A nanobody against a Brachybacterium DUF2249 protein

The starting design was a 118-residue nanobody (VHH) that sat across a helix and a neighbouring strand of its target, a DUF2249 domain-containing protein from Brachybacterium. All structures and outcomes described here were computed, and none was measured.

Target, possibly one domain of the full protein: MTQDLPFPGQPSQGGHQCGCDEHEADVPRLNASQIPHAIRHAAVFGALDAIRPGFAMDLVAPHDPKPLLAQAEERYAGAIDVRYLVSGPEEWVLRLTKTA

Starting nanobody, numbered sequentially rather than by an antibody scheme: EVQLVESGGGLVQPGGSLRLSCTASGMISSRNYMGWYRQAPGNQRELAATINTRGIPSYADSVKGRFTISRDKNTVYLQMNSLKPEDTAVYYCHLWQFLRGAGLEEYWGQGTQVTVSS

Co-folded model of the target and the binder:
């Protein structure tokens, strides 16, 4: 048997048309623990304002940020869905999806 | 007010399975999150799993792949497979929601014991 040689492969064709996983693959992440507490909520809401409907951001926090989530619920009229990617106890990562 | 009624705990051998259920009744927002926290002796209460009204689940890393949360309206289920002694804890049904005019509300069940021991 001769050696197996790597072969040059044609890369797959470009242009995925499926949008089903797009928001999950490119989700921006904001580490709130490194934002001074006095401006933390405003910084998070500034980031959420930039997220288009159907897209998400990930929030990293040192605790489960229920007070922030309560303010977001009011600010966005219920258009933020929360998903826990990491649920403590030392680190919390929440995926915040803007639904409208 | 919201009331949570839970069931399904018990004693099981390692590798076994249990299914917990919890039904919420009362003034329940269309925007709520239901799930399960657990507390082992000497530990802090930790989130095990949660699910929203659209069926989107979240899991603690320690239970991913072994536990499955599901929901039928205001009843939530936790299927716990491949149970380990480290899963031994009191499991609390939890609901949190936002009601217009009331803000954030959290409700807890009384807890059901899960014991995994040979």
């Amino acid at each position: 048997m001769t050696q197996d040689l790597p072969f040059p492969g044609q890369p797959s064709q470009g242009g995925h048309q499926c949008g089903c996983d797009e928001h999950e693959a490119d989700v921006p992440r904001l580490n709130a623990s490194q934002i001074p507490h006095a401006i933390r909520h405003a910084a998070v809401f500034g980031a959420l304002d930039a997220i288009r409907p159907g897209f998400a951001m990930d929030l990293v926090a040192p605790h489960d940020p229920k007070p922030l989530l309560a303010q977001a619920e009011e600010r966005y009229a219920g258009a933020i869905d929360v998903r826990y990617l990491v649920s403590g106890p030392e680190e919390w990562v929440l995926r915040l999806t803007k639904t409208a | 007010e919201v009331q949570l009624v839970e069931s399904g705990g018990g004693l099981v051998q390692p590798g076994g399975s249990l299914r917990l259920s919890c039904t919420a009744s009362g003034m329940i927002s269309s925007r709520n999150y239901m799930g399960w926290y657990r507390q082992a002796p000497g530990n802090q209460r930790e989130l095990a799993a949660t699910i929203n009204t659209r069926g989107i689940p979240s899991y603690a890393d320690s239970v991913k792949g072994r536990f499955t949360i599901s929901r039928d309206k205001n009843t939530v289920y936790l299927q716990m497979n491949s149970l380990k002694p480290e899963d031994t804890a009191v499991y609390y049904c939890h609901l949190w929601q936002f009601l217009r005019g009331a803000g954030l509300e959290e409700y807890w069940g009384q807890g059901t014991q899960v014991t995994v021991s040979s």

The binder's CDR3 laid W96, F98 and L104 against the target helix, covering K66, L69, A70 and E73. The strand, around target residues I80 to Y84, was met by Y33 from CDR1, R54 and S58 from CDR2, and the framework residue L47. Binder R31 reached between helix and strand. Each variant was built on the best design up to that point, the template, and compared with it.

1. P57T/W96F/F98L altered CDR2 and CDR3 together. Binder P57 had grazed target R83, while W96 had packed on target K66 and L69, and F98 on L69, A70 and E73. The predicted affinity fell far below the template's. The variant could not be placed on the target with confidence. Two smaller side chains may have covered the helix less well, but the three substitutions cannot be judged separately.

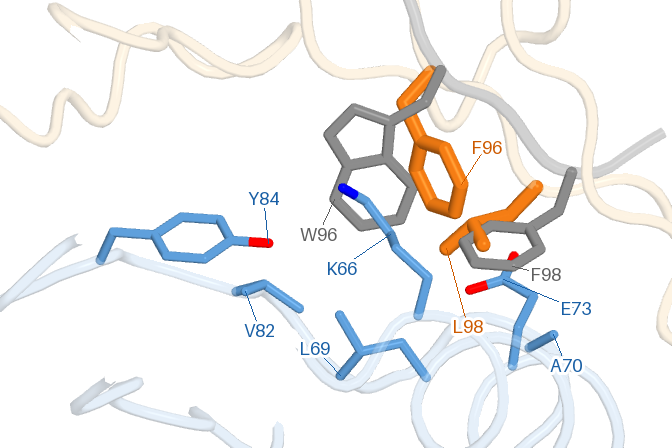
W96F and F98L overlaid on the template's pose near target K66, L69, A70 and E73, with old side chains gray, new ones orange and target residues blue. Throughout, dashed lines are the polar contacts of just the one model drawn; the description keeps to bonds found in a majority of the models.

2. Y33Q replaced the CDR1 tyrosine that packed on target V82 and hydrogen-bonded to its backbone. What this did, in the prediction, was weaken binding sharply. No reliable pose emerged. Glutamine can form hydrogen bonds, but it probably could not stand in for a rigid ring that both covers the valine and positions a hydroxyl.

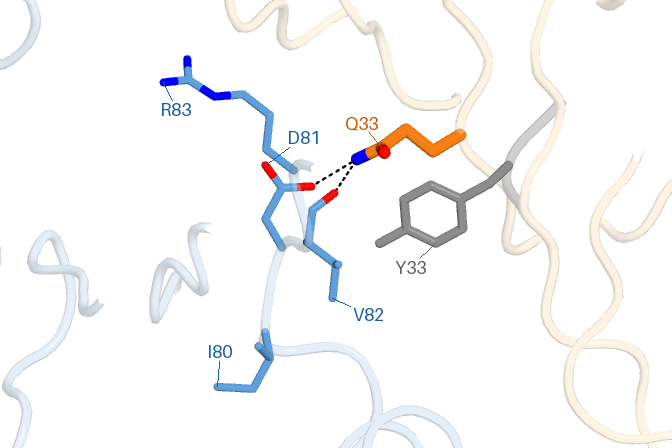
Y33Q beside target I80, D81, V82 and R83.

3. R31L removed a CDR1 arginine that formed salt bridges with target E73 and D81, packed on E73 and G78, and hydrogen-bonded to the backbone of G78 and I80. It was predicted to be highly unfavorable for binding, and the binder's position became uncertain. Leucine has neither charge nor side-chain donors, so it presumably left the carboxylates and backbone carbonyls there without a partner.

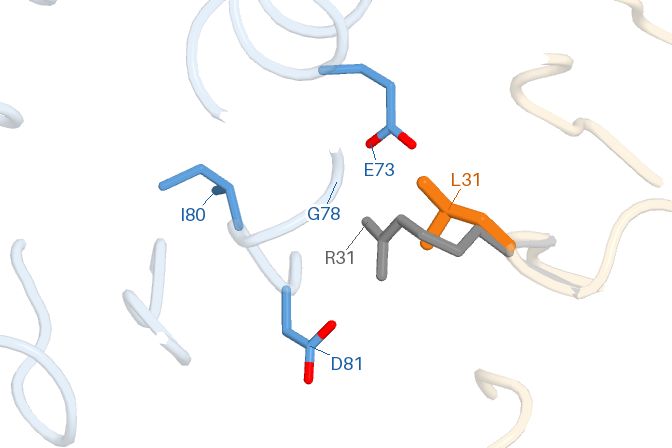
R31L overlaid on the template's pose among target E73, G78, I80 and D81.

4. R31G/R54P/P57D changed that same arginine, along with binder R54, which paired with target D81, and P57, which brushed target R83. Modelled affinity trailed the template's by a wide margin, and no convincing complex formed. Losing both positive partners of D81 is a plausible cause, although moving a proline within CDR2 could also have distorted the loop.

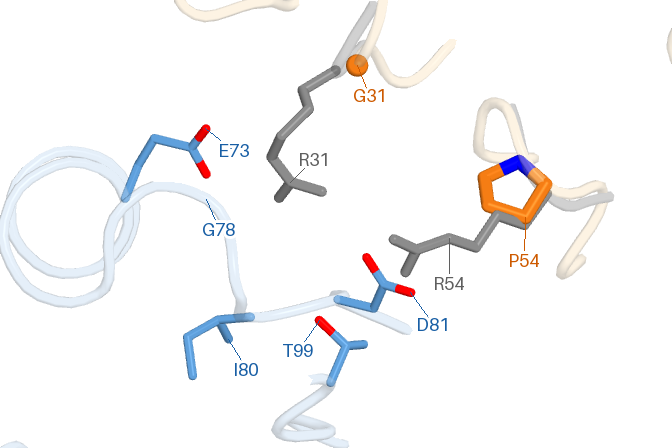
R31G and R54P overlaid on the template's pose near target E73, G78, I80 and D81.

5. P57A/L104F/E106V combined a CDR2 substitution with two in CDR3. Binder L104 had packed on target K66 and A70, while P57 and E106 had only skimmed target R83 and K66, respectively. The computed effect was a steep drop in binding, with no trustworthy pose. Phenylalanine may have crowded the helix, and valine removed a negative charge near the lysine, but no single culprit can be named.

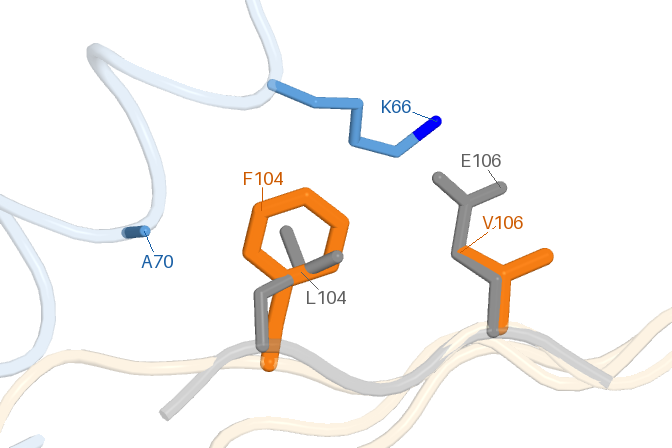
L104F and E106V overlaid on the template's pose beside target K66 and A70.

6. R54K/S58I/Y59T reworked CDR2. Binder R54 had paired with target D81, S58 had packed on target R83 and Y84 and hydrogen-bonded to the Y84 backbone, and Y59 had lightly touched Y84. The set was strongly unfavorable for predicted binding and left the docking unresolved. Lysine kept the charge, so one suspect is the bulky, nonpolar isoleucine where serine had sat close against the strand.

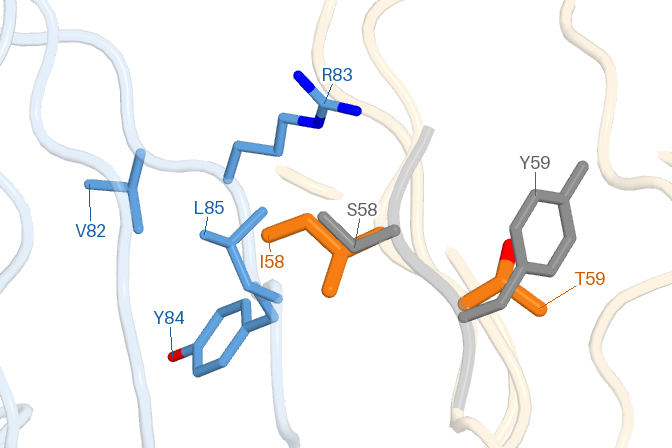
S58I and Y59T overlaid on the template's pose along target V82, R83, Y84 and L85.

7. R31T/H94W/F98E replaced the binder arginine bridging target E73 and D81, a histidine at the fringe of target K66, and the phenylalanine lying on target L69, A70 and E73. The expected affinity was far lower than the template's, and the binder found no settled position. Removing a positive charge and adding a negative one near E73 would likely suit this acidic patch poorly, whatever the tryptophan contributed.

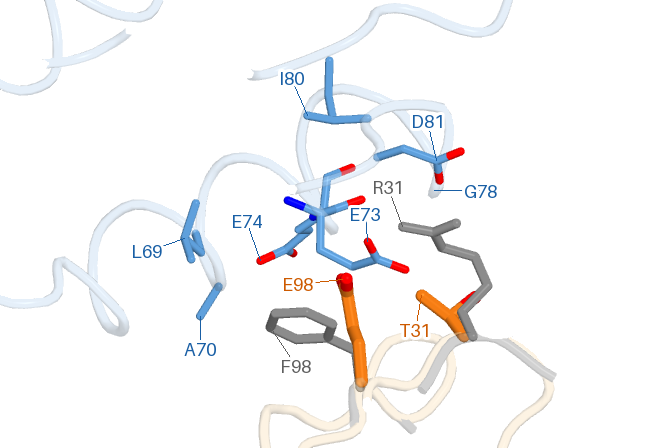
F98E and R31T overlaid on the template's pose near target L69, A70, E73 and D81.

8. R31P/P57G/F98P again changed the two binder residues flanking target E73, together with the proline near target R83. In the model it cut binding severely, and no dependable pose was obtained. Proline supplies neither arginine's charge nor phenylalanine's broad face, and all three substitutions could have altered loop geometry.

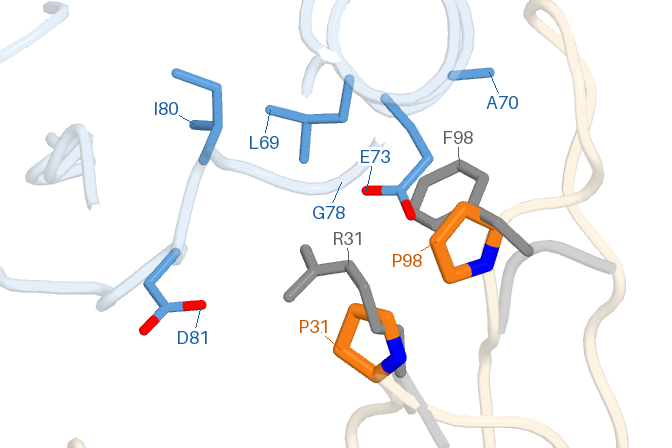
R31P and F98P overlaid on the template's pose near target L69, E73, G78 and D81.

9. Y33I put a branched aliphatic residue in place of the binder tyrosine on target V82. It was very unfavorable for computed binding, and the complex could not be confidently modelled. Isoleucine is shorter and has no side-chain group to bond with the strand's backbone, which suggests that hydrophobicity alone was not enough.

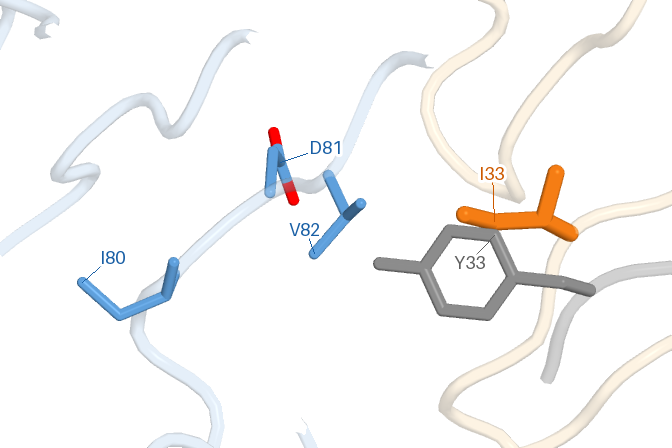
Y33I beside target I80, D81 and V82.

10. Y33H offered a smaller, polar ring where tyrosine had packed on and hydrogen-bonded to target V82. Predicted affinity trailed the template's, though by less than with glutamine or isoleucine. The pose was again unreliable. Histidine is flat and can donate a hydrogen bond, but it probably lacked the reach of the tyrosine hydroxyl.

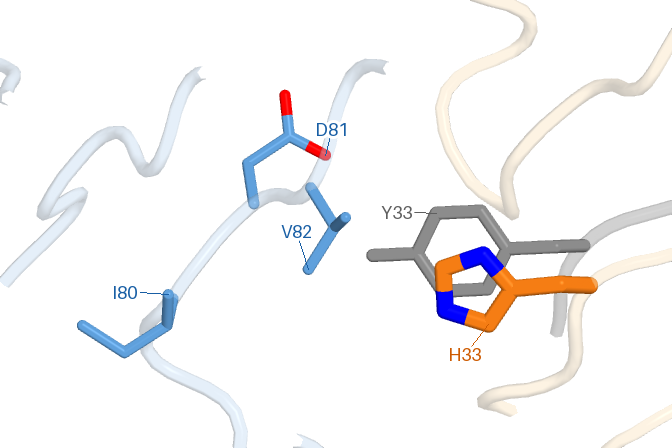
Y33H next to target I80, D81 and V82.

11. Y33N placed a short amide at the same binder position, facing target V82. Its modelled effect was to reduce binding, with no well-defined pose. The contacts do not explain why asparagine, like histidine, cost less than the other two replacements. None of the four combined tyrosine's length, ring and hydroxyl, which seems to be what this site preferred.

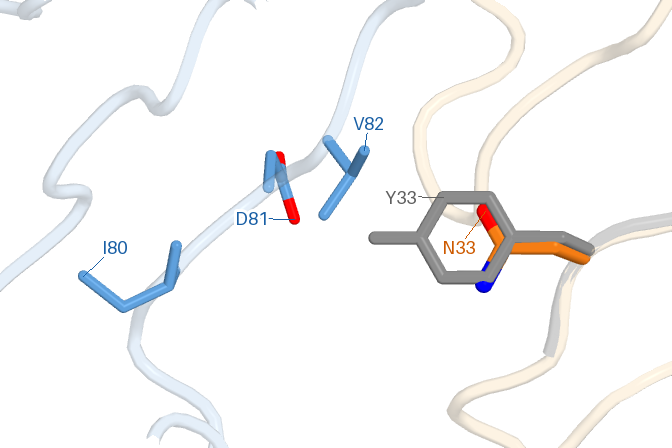
Y33N overlaid on the template's pose beside target I80, D81 and V82.

12. S58E lengthened and charged the CDR2 serine that lay against target R83 and Y84 and bonded to the Y84 backbone. It was predicted to be deeply unfavorable, and the binder lost its defined placement. Although glutamate might in principle pair with R83, this result and the earlier isoleucine both fit a site with room for only a small residue.

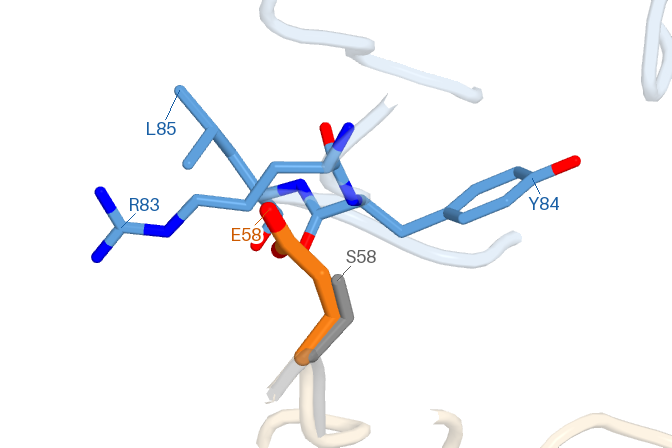
S58E overlaid on the template's pose beside target R83, Y84 and L85.

13. N52R/I56E/P57W changed three peripheral CDR2 residues. Binder N52 had just reached target D81, and I56 and P57 had just reached target R83. The computed affinity was far beneath the template's, with no credible pose. The new charges looked complementary to D81 and R83, but the added bulk may have kept CDR2 from lying close to the strand.

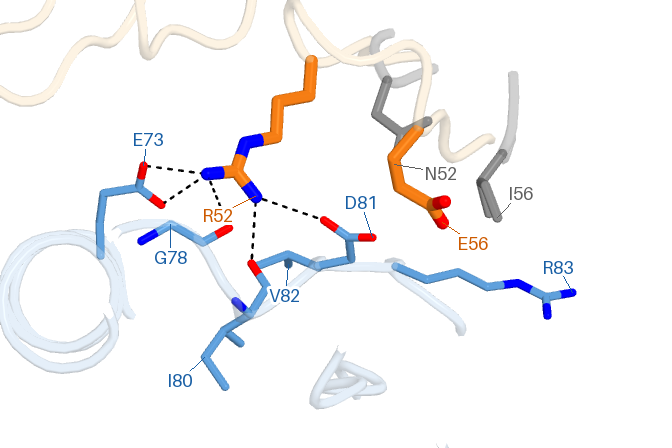
N52R and I56E near target E73, D81, V82 and R83.

14. Y59F removed the hydroxyl from a CDR2 tyrosine that made only glancing contact with target Y84. What it did was improve predicted binding, and it was carried forward in the new template. F59 had no persistent contact with the target, so the contacts do not account for the gain.

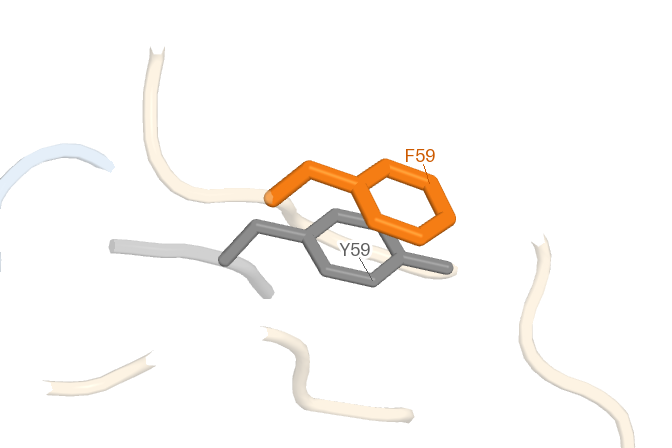
Y59F, with no target residue near enough to be drawn.

15. W96Y exchanged the CDR3 tryptophan, which in this template packed on target K66, L69 and V82. It was highly favorable for modelled binding and became part of the template. The pose shifted, and Y96 packed on target V82 and Y84 and hydrogen-bonded to the V82 backbone. Binder Y33 gained packing on target D81 and R83, and binder Y37 bonded to the Y84 backbone. In exchange, binder L47 left target S87, and binder N52 and R54 lost their hydrogen bond and salt bridge to D81. The new hydroxyl probably helped seat the binder differently along the strand.

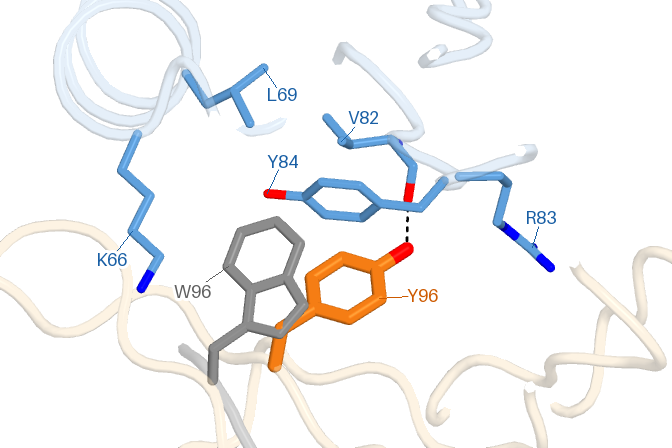
W96Y among target K66, L69, V82, R83 and Y84.

16. P57T, on its own this time, replaced the binder proline at the edge of target R83. Predicted affinity fell far short of the template's. T57 still only grazed R83, but the pose moved. Binder R31 gained a salt bridge to target D81, N52 a hydrogen bond to it, and L47 packing on target S87. Meanwhile R31 lost its packing on target E73, and Y33 its packing and hydrogen bond with D81. Proline's rigidity may have supported the arrangement adopted with Y96.

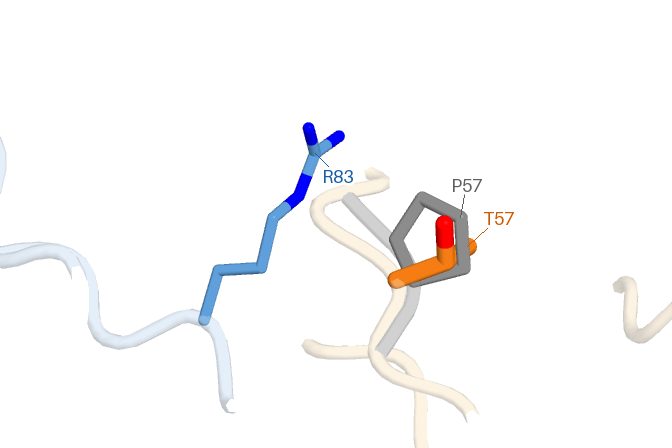
P57T beside target R83, with the old binder overlaid on the new pose.

17. A102G took the methyl group from a CDR3 alanine that had no lasting contact with the target. The effect was a large loss of computed binding. G102 made no steady contact either, while binder Y33 lost its packing on target D81 and R83, and binder I56 its backbone hydrogen bond to R83. The effect seems indirect, perhaps a more flexible CDR3 that held this particular pose less well.

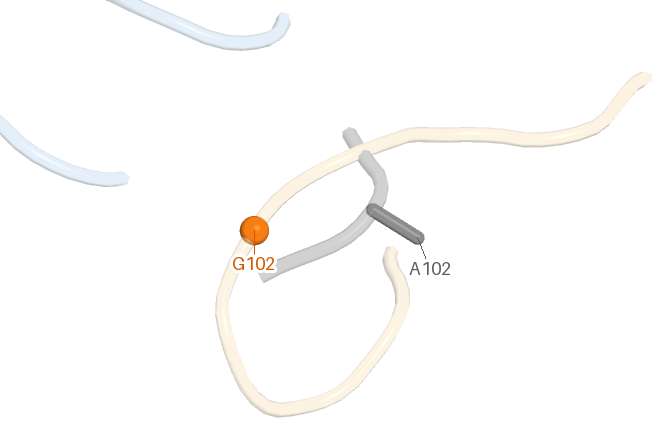
A102G, with the old binder overlaid on the new pose and no target residue near enough to be drawn.

18. P57T/Y96W/A102G joined the previous two substitutions with a return to tryptophan. Binder Y96 had bonded to the target V82 backbone and packed on V82 and Y84, P57 had skimmed target R83, and A102 had no stable contact. The combination was favorable for predicted binding and became the template. The pose shifted, with W96 back on target K66 and L69, and T57 and G102 making backbone hydrogen bonds to target R83 and E74, respectively. Binder R31 gained the salt bridge to target D81, and L47 packed on target Y84 and S87, though R31 lost its packing on target E73 and Y33 its hold on D81. Substitutions that were costly beside Y96 apparently suited the pose with W96, but none can take the credit alone.

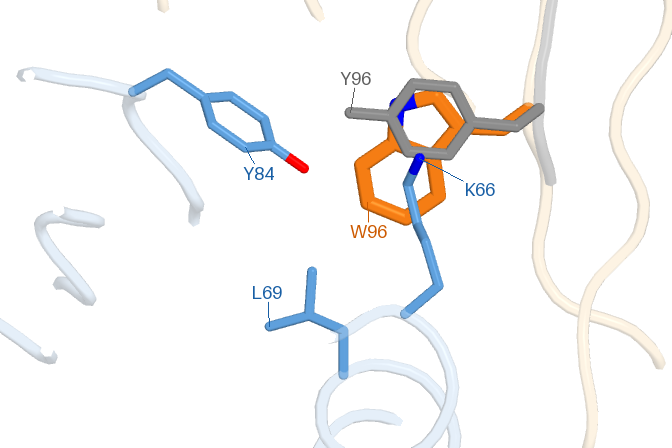
Y96W near target K66, L69 and Y84, with the old binder overlaid on the new pose.

19. E106Q neutralized a CDR3 glutamate that now formed a salt bridge with target K66. Its expected affinity trailed the template's, so it was not kept. Q106 was left with only marginal contact to the lysine. Since glutamine is nearly the same size as glutamate, the lost charge is the likely reason.

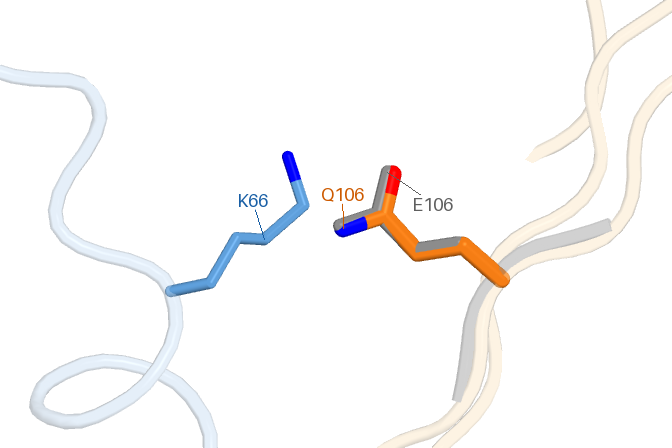
E106Q beside target K66.

The best design was variant 18, which differed from the start by P57T/Y59F/A102G. It had a confidently modelled interface and was predicted to bind far better than the starting nanobody.

Final sequence: EVQLVESGGGLVQPGGSLRLSCTASGMISSRNYMGWYRQAPGNQRELAATINTRGITSFADSVKGRFTISRDKNTVYLQMNSLKPEDTAVYYCHLWQFLRGGGLEEYWGQGTQVTVSS

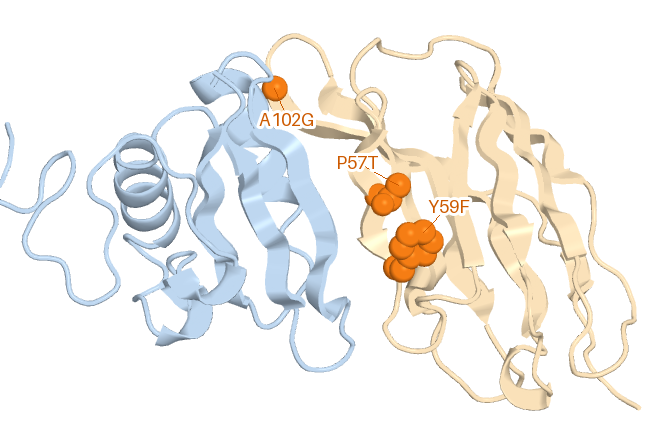
The final complex, with the target pale blue, the binder pale orange and the side chains that differ from the start as orange spheres.

For this target, the predictions favor a binder that covers the helix with nonpolar side chains and meets the strand with hydrogen bonds. Along the strand they favor an arginine at binder position 31, between target E73 and D81, a tyrosine at 33 on target V82, and a small serine at 58 against the backbone of target Y84. Binder N52, R54 and I56 surrounded target D81 in the final model, and L47 covered target Y84 and S87, although none was tested alone.

On the helix, the favored design set binder W96, F98 and L104 over target K66, L69, A70 and E73, with an acidic residue at 106 to pair with K66. Tyrosine at 96 also did well, in a different pose. Threonine at 57 and glycine at 102 were favored only together and alongside W96, while phenylalanine at 59 helped without steady contact.

The predictions argue against removing the charge at binder positions 31 or 106, replacing the tyrosine at 33 with something smaller, or enlarging 58. They also caution against assuming that a loop substitution will behave the same way once the pose has changed.